# Mutating a minibinder against a formate dehydrogenase gamma subunit

The starting design was a 63-residue minibinder that laid two helices against the gamma subunit of an NAD-dependent formate dehydrogenase from Actinomycetota. All structures and binding effects here were computed, not measured.

Target: MARAGRQQTEELTPRSARAEITREIAGRHAGERGPLLPILHAVQREHGYVADEDVAEVADVLNLSVAEVHGTVSFYHDFRRTPAPEHTVEVCRAEACQAVGAAELYAAAQDRFAGRHDVEVREIFCFGNCALGPSASVDGRLRGRVTAEDLAAAERGWTP

Starting binder: SFFEGMSDDEILDFLEKELFPMLLEQYFEAEESGDEEAMKIIKEIFPRYLDLYEKVLERLRNQ

Co-folded model of the target and the binder:
Amino acid sequence: MARAGRQQTEELTPRSARAEITREIAGRHAGERGPLLPILHAVQREHGYVADEDVAEVADVLNLSVAEVHGTVSFYHDFRRTPAPEHTVEVCRAEACQAVGAAELYAAAQDRFAGRHDVEVREIFCFGNCALGPSASVDGRLRGRVTAEDLAAAERGWTP
Amino acid sequence: SFFEGMSDDEILDFLEKELFPMLLEQYFEAEESGDEEAMKIIKEIFPRYLDLYEKVLERLRNQ
């Protein structure tokens, strides 16, 4: 008796609103050539990051393994696995920027913002225009000739 | 280069069916064996091929 019933009620658990949106996005692209990356970009645009929940839903819709989708999200620099912090500092680490002090700037940024949960320090690679290096961006605004003092000035402009 | 003479579809197929599965498999093997250097190399290489994949895909879709 009863053992012939549904043993996978967890599979019948209602999807979250997030999961429903992610499946809708995946469904819109599923018939296209190479749909995975376009889907992941759209998921990140919608939610700000790609959560484990999103990986599972995308894998299901596309009939791909979770490992395959997870690998793509984890290895590609374009995707976040957690929400972006309030501020992002990106320092160019391209070869040409190294010649004008990018490594020192990156280290200074890491030191200045160490322990700040609301700030992320990241590496980026510019398209070879480091004549005005070192290049960095703060909250998406790219600048050349960035110094540690410029980072301090940017920090002072943030809401306490 | 390795991709010389390949059409955009052929490049995408190679990346999807050969290269990406190989990189993923090699990463998991390195992770299982604790080979930190191999993991680092794959983390550096994989995004470059994903960039190529996206460029080729966009080119193909705009045809």
């Amino acid at each position: 008796m009863a053992r012939a019933g549904r043993q996978q009620t967890e599979e019948l658990t209602p999807r979250s609103a997030r999961a429903e949106i992610t499946r809708e996005i995946a469904g819109r692209h599923a018939g296209e050539r190479g749909p995975l990356l376009p889907i992941l970009h759209a998921v990140q645009r919608e939610h700000g990051y790609v959560a484990d929940e999103d990986v599972a839903e995308v894998a299901d819709v596309l009939n791909l393994s979770v490992a395959e989708v997870h690998g793509t999200v984890s290895f590609y620099h374009d995707f976040r696995r957690t929400p972006a912090p309030e501020h992002t500092v990106e320092v160019c680490r391209a070869e040409a920027c190294q010649a004008v002090g990018a490594a020192e700037l990156y280290a200074a940024a890491q030191d200045r913002f160490a322990g700040r949960h609301d700030v992320e320090v990241r590496e980026i690679f510019c398209f070879g225009n480091c004549a005005l290096g070192p290049s960095a961006s703060v909250d998406g605004r790219l600048r050349g000739r960035v110094t540690a003092e410029d980072l301090a000035a940017a920090e002072r402009g943030w809401t306490p | 280069s390795f991709f010389e003479g390949m059409s955009d579809d052929e490049i995408l197929d190679f990346l999807e069916k050969e290269l990406f599965p190989m990189l993923l498999e090699q990463y998991f093997e390195a992770e299982e064996s604790g080979d930190e250097e191999a993991m680092k190399i794959i983390k550096e290489i994989f995004p470059r091929y994903l960039d190529l994949y996206e460029k080729v895909l966009e080119r193909l879709r705009n045809q």

On binder helix 1, Asp9, Asp13 and Glu16 formed salt bridges with target Arg33, while Leu24 and Tyr27 leaned on target Phe75. Helix 2 ran from target Phe75 and Tyr76 past Leu37 to Glu32. Each trial modified the running best, and mutations carried forward only where noted.

## Trial 1: L24I and Y27F

The L24I/Y27F variant's predicted affinity was lower than the starting design's. Both original residues touched target Phe75, but the variant could not be placed reliably, so contacts cannot explain the loss.

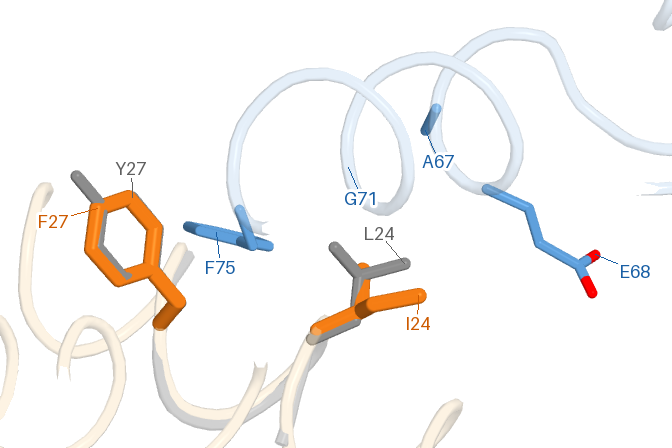
L24I and Y27F overlaid on the earlier pose near target Gly71 and Phe75, with old side chains gray, new ones orange and target residues blue. In every panel, a dashed line is a polar contact in that particular model; the text counts only contacts that most of the models share.

## Trial 2: P47N and L50M

Bottom line on P47N with L50M: greatly improved predicted binding, and both were kept. On helix 2, Pro47 had only grazed the target, whereas Asn47 hydrogen-bonded to the backbone of target Phe75 and His77. Met50 retained leucine's contact with target Tyr76 and also reached Leu37. The amide's bonds, methionine's reach or both may have helped.

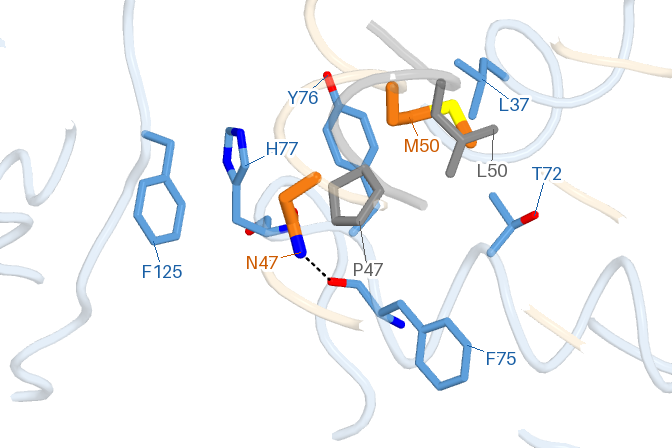
P47N and L50M beside target Leu37, Phe75, Tyr76 and His77.

## Trial 3: E16L and E44Q

The modelled affinity conferred by E16L and E44Q trailed the running best's badly. Leucine could not form Glu16's salt bridge to target Arg33, while binder Glu44 had no stable contact to lose. With no dependable pose for the variant, the cause stayed uncertain.

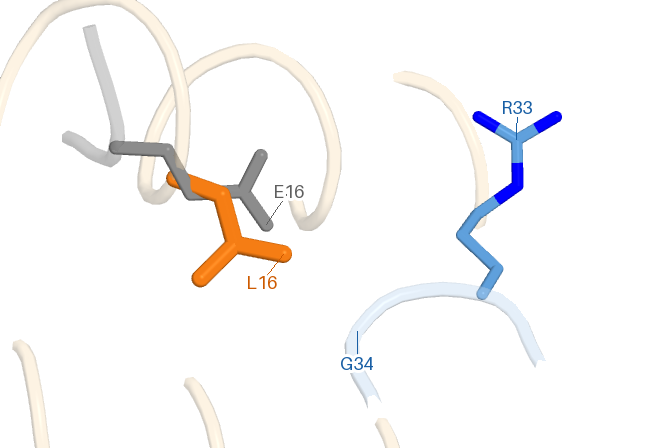
E16L beside target Arg33 and Gly34.

## Trial 4: K40R and D51V

Predicted affinity was higher with K40R and D51V, and both joined the running best. Lys40 had lacked a steady partner, but Arg40 bonded to the backbone of target Arg93, lay against Gln98 and formed a salt bridge with Glu95. Its broad guanidinium group plausibly suited these multiple partners, despite Arg93's like charge. Val51 traded aspartate's hydrogen bonds to target Tyr76 and His77 for packing against Tyr76.

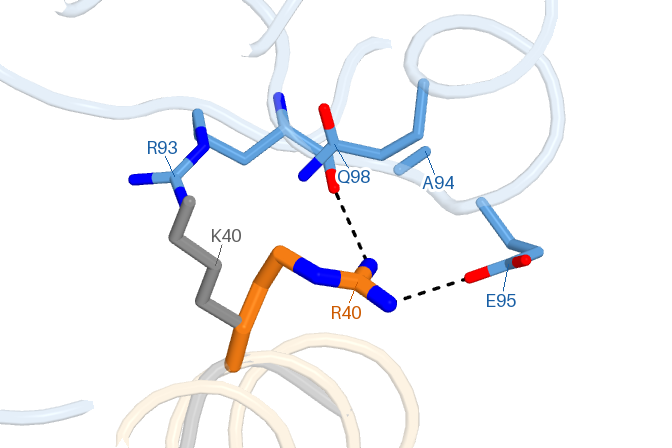
K40R near target Arg93, Glu95 and Gln98, with the old binder overlaid on the new pose.

## Trial 5: R40K and M50V

The verdict on R40K with M50V: much poorer predicted binding. Lys40 kept the charge but only brushed target Arg93 and Glu95. The shorter Val50 held target Tyr76 and lost Leu37, so both positions probably lacked reach.

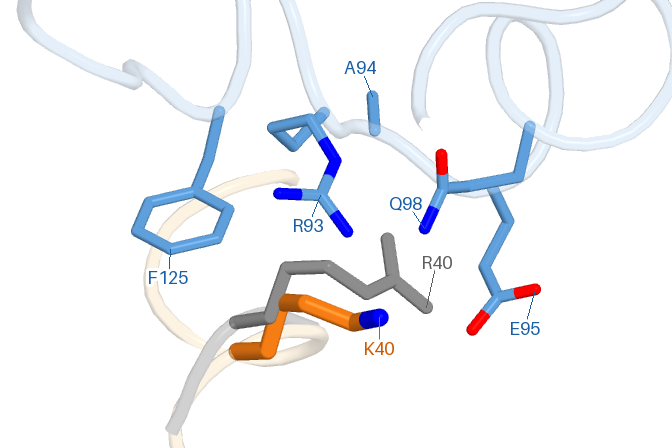
R40K beside target Arg93, Glu95 and Phe125.

## Trial 6: R40Y and F46A

The computed affinity with R40Y and F46A fell far short of the running best's. Tyr40 hydrogen-bonded to target Gln98 and the Arg93 backbone but lost the Glu95 salt bridge. Ala46 touched only target Phe75, where the phenylalanine ring had also covered Thr72 and Tyr76.

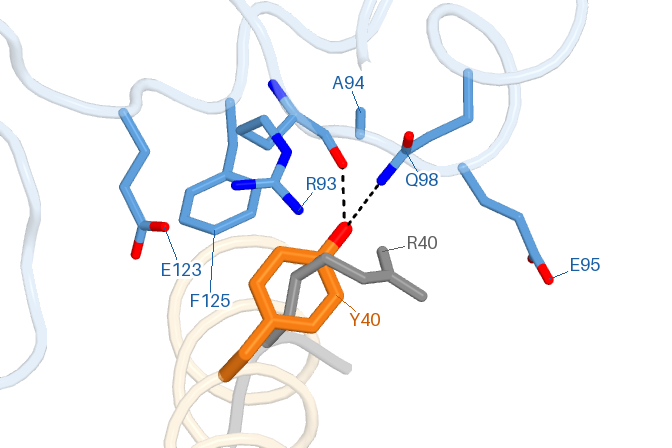
R40Y among target Arg93, Glu95, Gln98 and Phe125.

## Trial 7: D9M and L24K

The D9M/L24K variant was predicted to bind more weakly than the running best. Met9 replaced a salt bridge to target Arg33 with simple packing. Lys24 kept leucine's contact with target Phe75 and hydrogen-bonded to Thr72, but binder Phe46 lost touch with that threonine. Placing a charge in this greasy patch may have been costly.

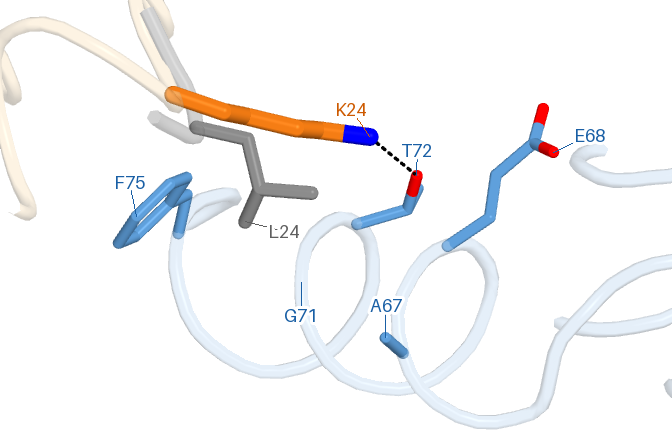
L24K beside target Gly71, Thr72 and Phe75.

## Trial 8: E44K and N47P

Bottom line on E44K with N47P: far poorer modelled binding. In the running best, Glu44 by now hydrogen-bonded to the backbone of target Glu95, and Asn47 to that of target Phe75 and His77. Charge reversal and proline could each have disrupted those bonds, though no trustworthy pose emerged to show it.

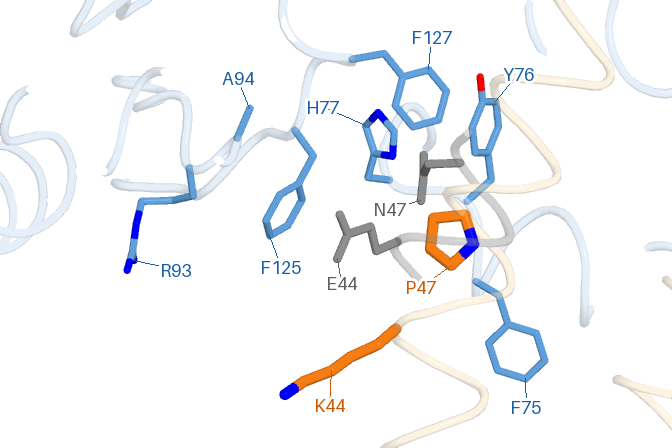
E44K and N47P near target Phe75, His77, Ala94 and Phe125.

## Trial 9: D13N and N47L

The affinity predicted for D13N with N47L lagged far behind the running best's. Leu47 still sat among target Tyr76, Phe125 and Phe127 but lost asparagine's hydrogen bonds, suggesting that filling the space was insufficient. Asn13 also reduced a salt bridge with target Arg33 to a hydrogen bond.

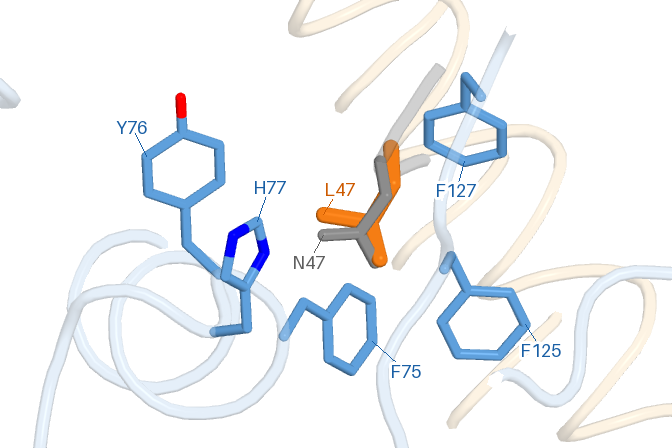
N47L among target Phe75, Tyr76, His77, Phe125 and Phe127.

## Trial 10: M50F and L57Q

Computed affinity was much lower with M50F and L57Q. Phe50 kept methionine's partners and added target Thr72. Leu57 had rested against target Arg33, Gly34 and Pro38, whereas Gln57 packed only against the proline and bonded to the Gly34 backbone. Lost nonpolar cover on this loop was one possible cause.

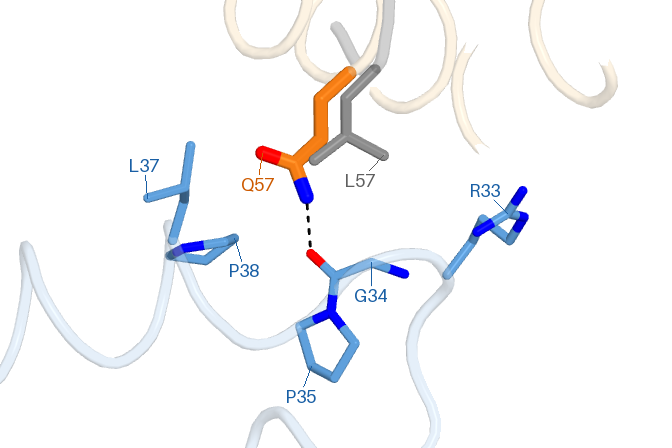
L57Q beside target Arg33, Gly34 and Pro38.

## Trial 11: E44R and F46H

The upshot of E44R with F46H: much weaker predicted binding. Arg44 reversed a charge beside target Ala94 and Glu95, and His46 made the ring facing target Thr72, Phe75 and Tyr76 smaller and more polar. The variant's placement was too uncertain to read new contacts.

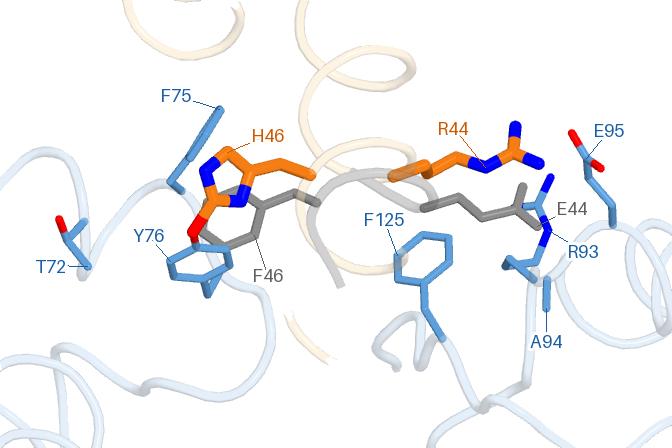
E44R and F46H near target Phe75, Tyr76, Ala94 and Glu95.

## Trial 12: L24I and Y27G

The predicted affinity conferred by L24I and Y27G exceeded the running best's, and both were kept. Ile24 touched target Glu68 and Gly71 as well as Phe75. Gly27 nearly gave up tyrosine's contact with Phe75, while binder Phe28 settled against target Ala67, His70 and Gly71. Removing the ring perhaps let helix 1 fit more closely. That would square with trial 1, where Ile24 came with a ring at 27, although the backgrounds differed.

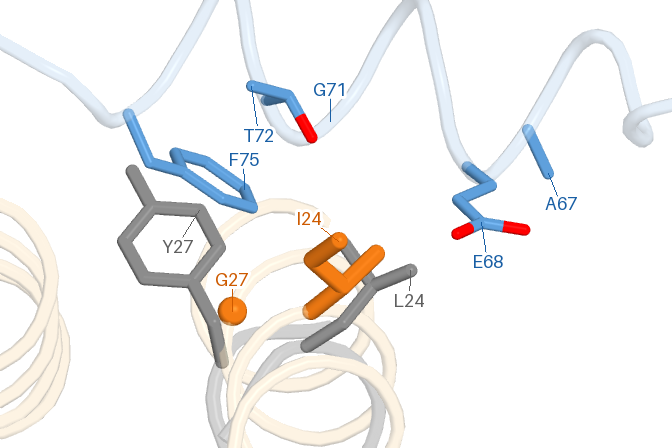
L24I and Y27G beside target Ala67, Glu68, Gly71 and Phe75.

## Trial 13: E54W and L57Q

The E54W/L57Q variant's modelled affinity was lower than the running best's. Trp54 added packing against target Pro38 and His41 but lost glutamate's hydrogen bond to that histidine. Gln57 again exchanged loop packing for backbone bonding, and binder Arg61 lost its salt bridge with target Glu32.

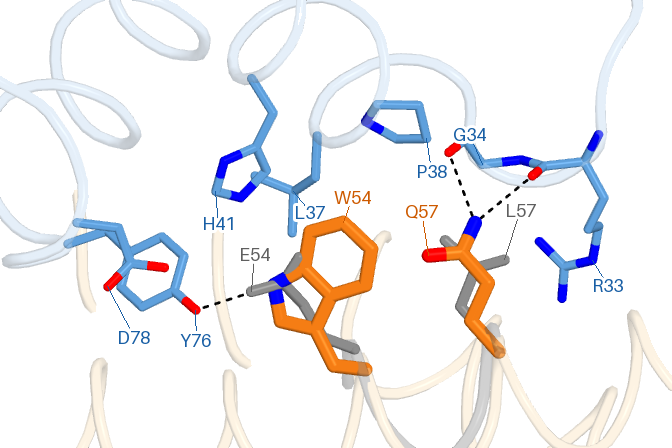
E54W and L57Q near target Gly34, Pro38, His41 and Tyr76.

## Trial 14: E16D and R48H

Bottom line on E16D with R48H: predicted binding essentially unaffected, and neither was kept. The shorter Asp16 lost its salt bridge to target Arg33, perhaps tolerably because binder Asp9 and Asp13 remained. His48 leaned on target Phe127 as arginine had.

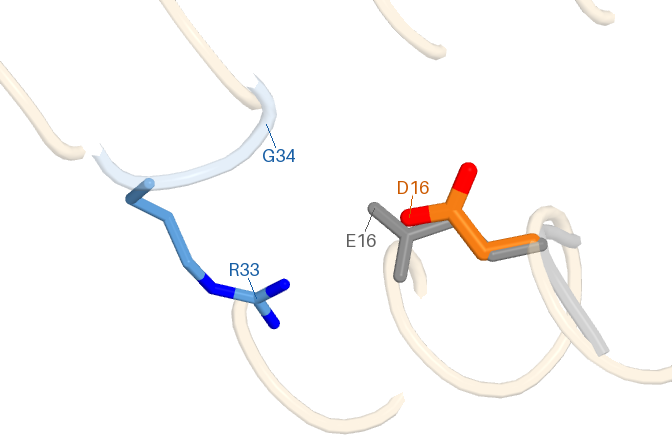
E16D beside target Arg33 and Gly34.

## Trial 15: N47P and R48I

The affinity computed for N47P with R48I trailed the running best's by a wide margin. Pro47 still touched target Tyr76 and His77 but lost the backbone bonds and the contacts with Phe125 and Phe127. Ile48 also let go of target Phe127.

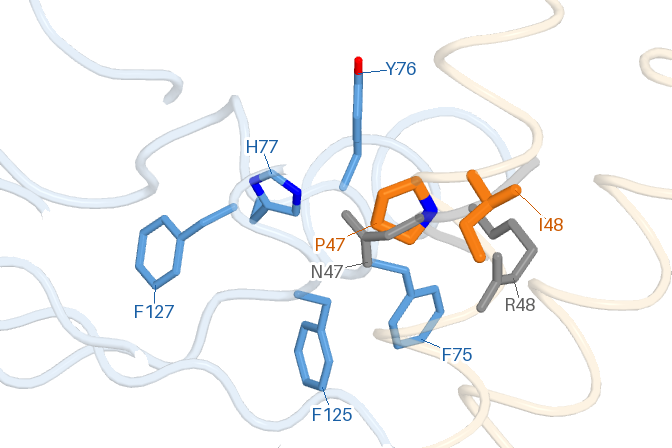
N47P and R48I near target Tyr76, His77 and Phe127.

## Trial 16: I24Q and R40K

Expected affinity was lower with I24Q and R40K. Gln24 stayed against target Gly71 and Phe75 and added hydrogen bonds to Thr72 and the Glu68 backbone. Lys40 again failed to reproduce arginine's bonds to target Arg93 and Glu95, which may have outweighed any gain.

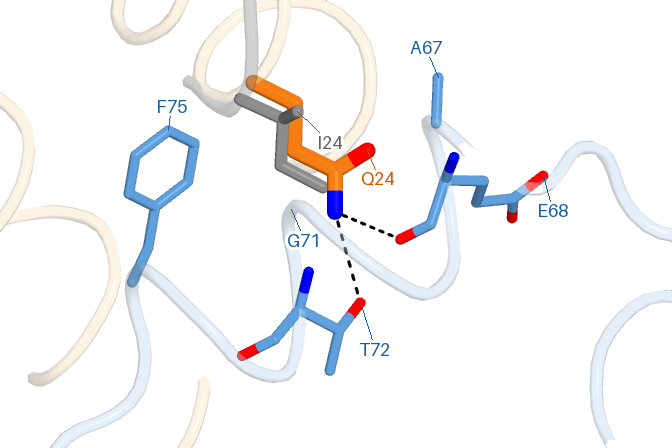
I24Q beside target Glu68, Gly71, Thr72 and Phe75.

## Trial 17: D9E and R61K

The result for D9E with R61K: about the same predicted binding, and neither was kept. Glu9 preserved the salt bridge to target Arg33. Lys61 lost arginine's bonds to target Glu32 and Arg33, so these possibly mattered little.

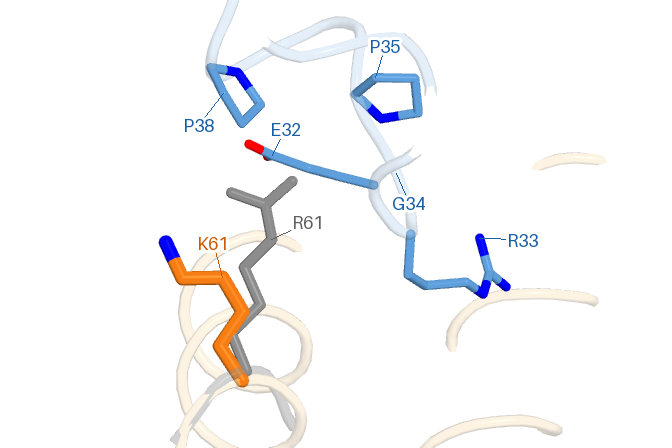
R61K near target Glu32 and Arg33.

## The final design and what the target wants

The overall best came from trial 12 and was predicted to bind far better than the start. It carried L24I, Y27G, K40R, P47N, L50M and D51V.

Final binder: SFFEGMSDDEILDFLEKELFPMLIEQGFEAEESGDEEAMRIIKEIFNRYMVLYEKVLERLRNQ

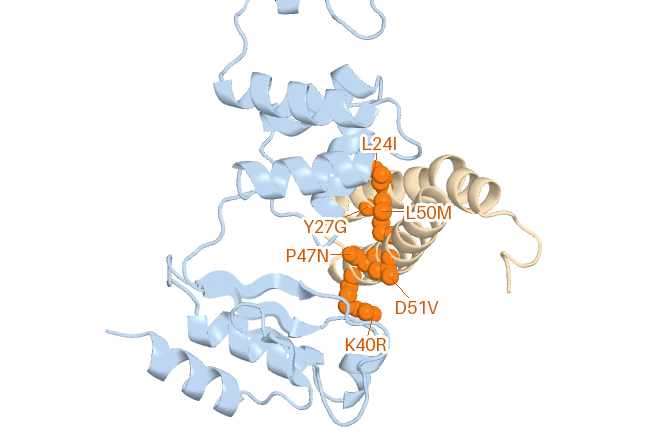
The final complex, with the target pale blue, the binder pale orange and side chains that differ from the start as orange spheres.

Because mutations came in pairs, individual preferences remain inferences. On binder helix 2, the predictions favored Asn47 and Arg40 for bonding to the target's backbone, with the arginine also pairing with target Glu95. They favored nonpolar cover from Phe46 and Met50 around target Tyr76 and from Leu57 on the target's Arg33 loop, alongside hydrogen-bonding glutamates at 44 and 54. On helix 1, they favored acidic residues facing target Arg33, and Ile24 with Gly27 near target Phe75.

The substitutions to avoid, judging by the pairs predicted to weaken binding, were proline or leucine at binder position 47, lysine or tyrosine at 40, a positive charge at 44, smaller residues at 46, valine or phenylalanine at 50, and polar residues at 24 or 57.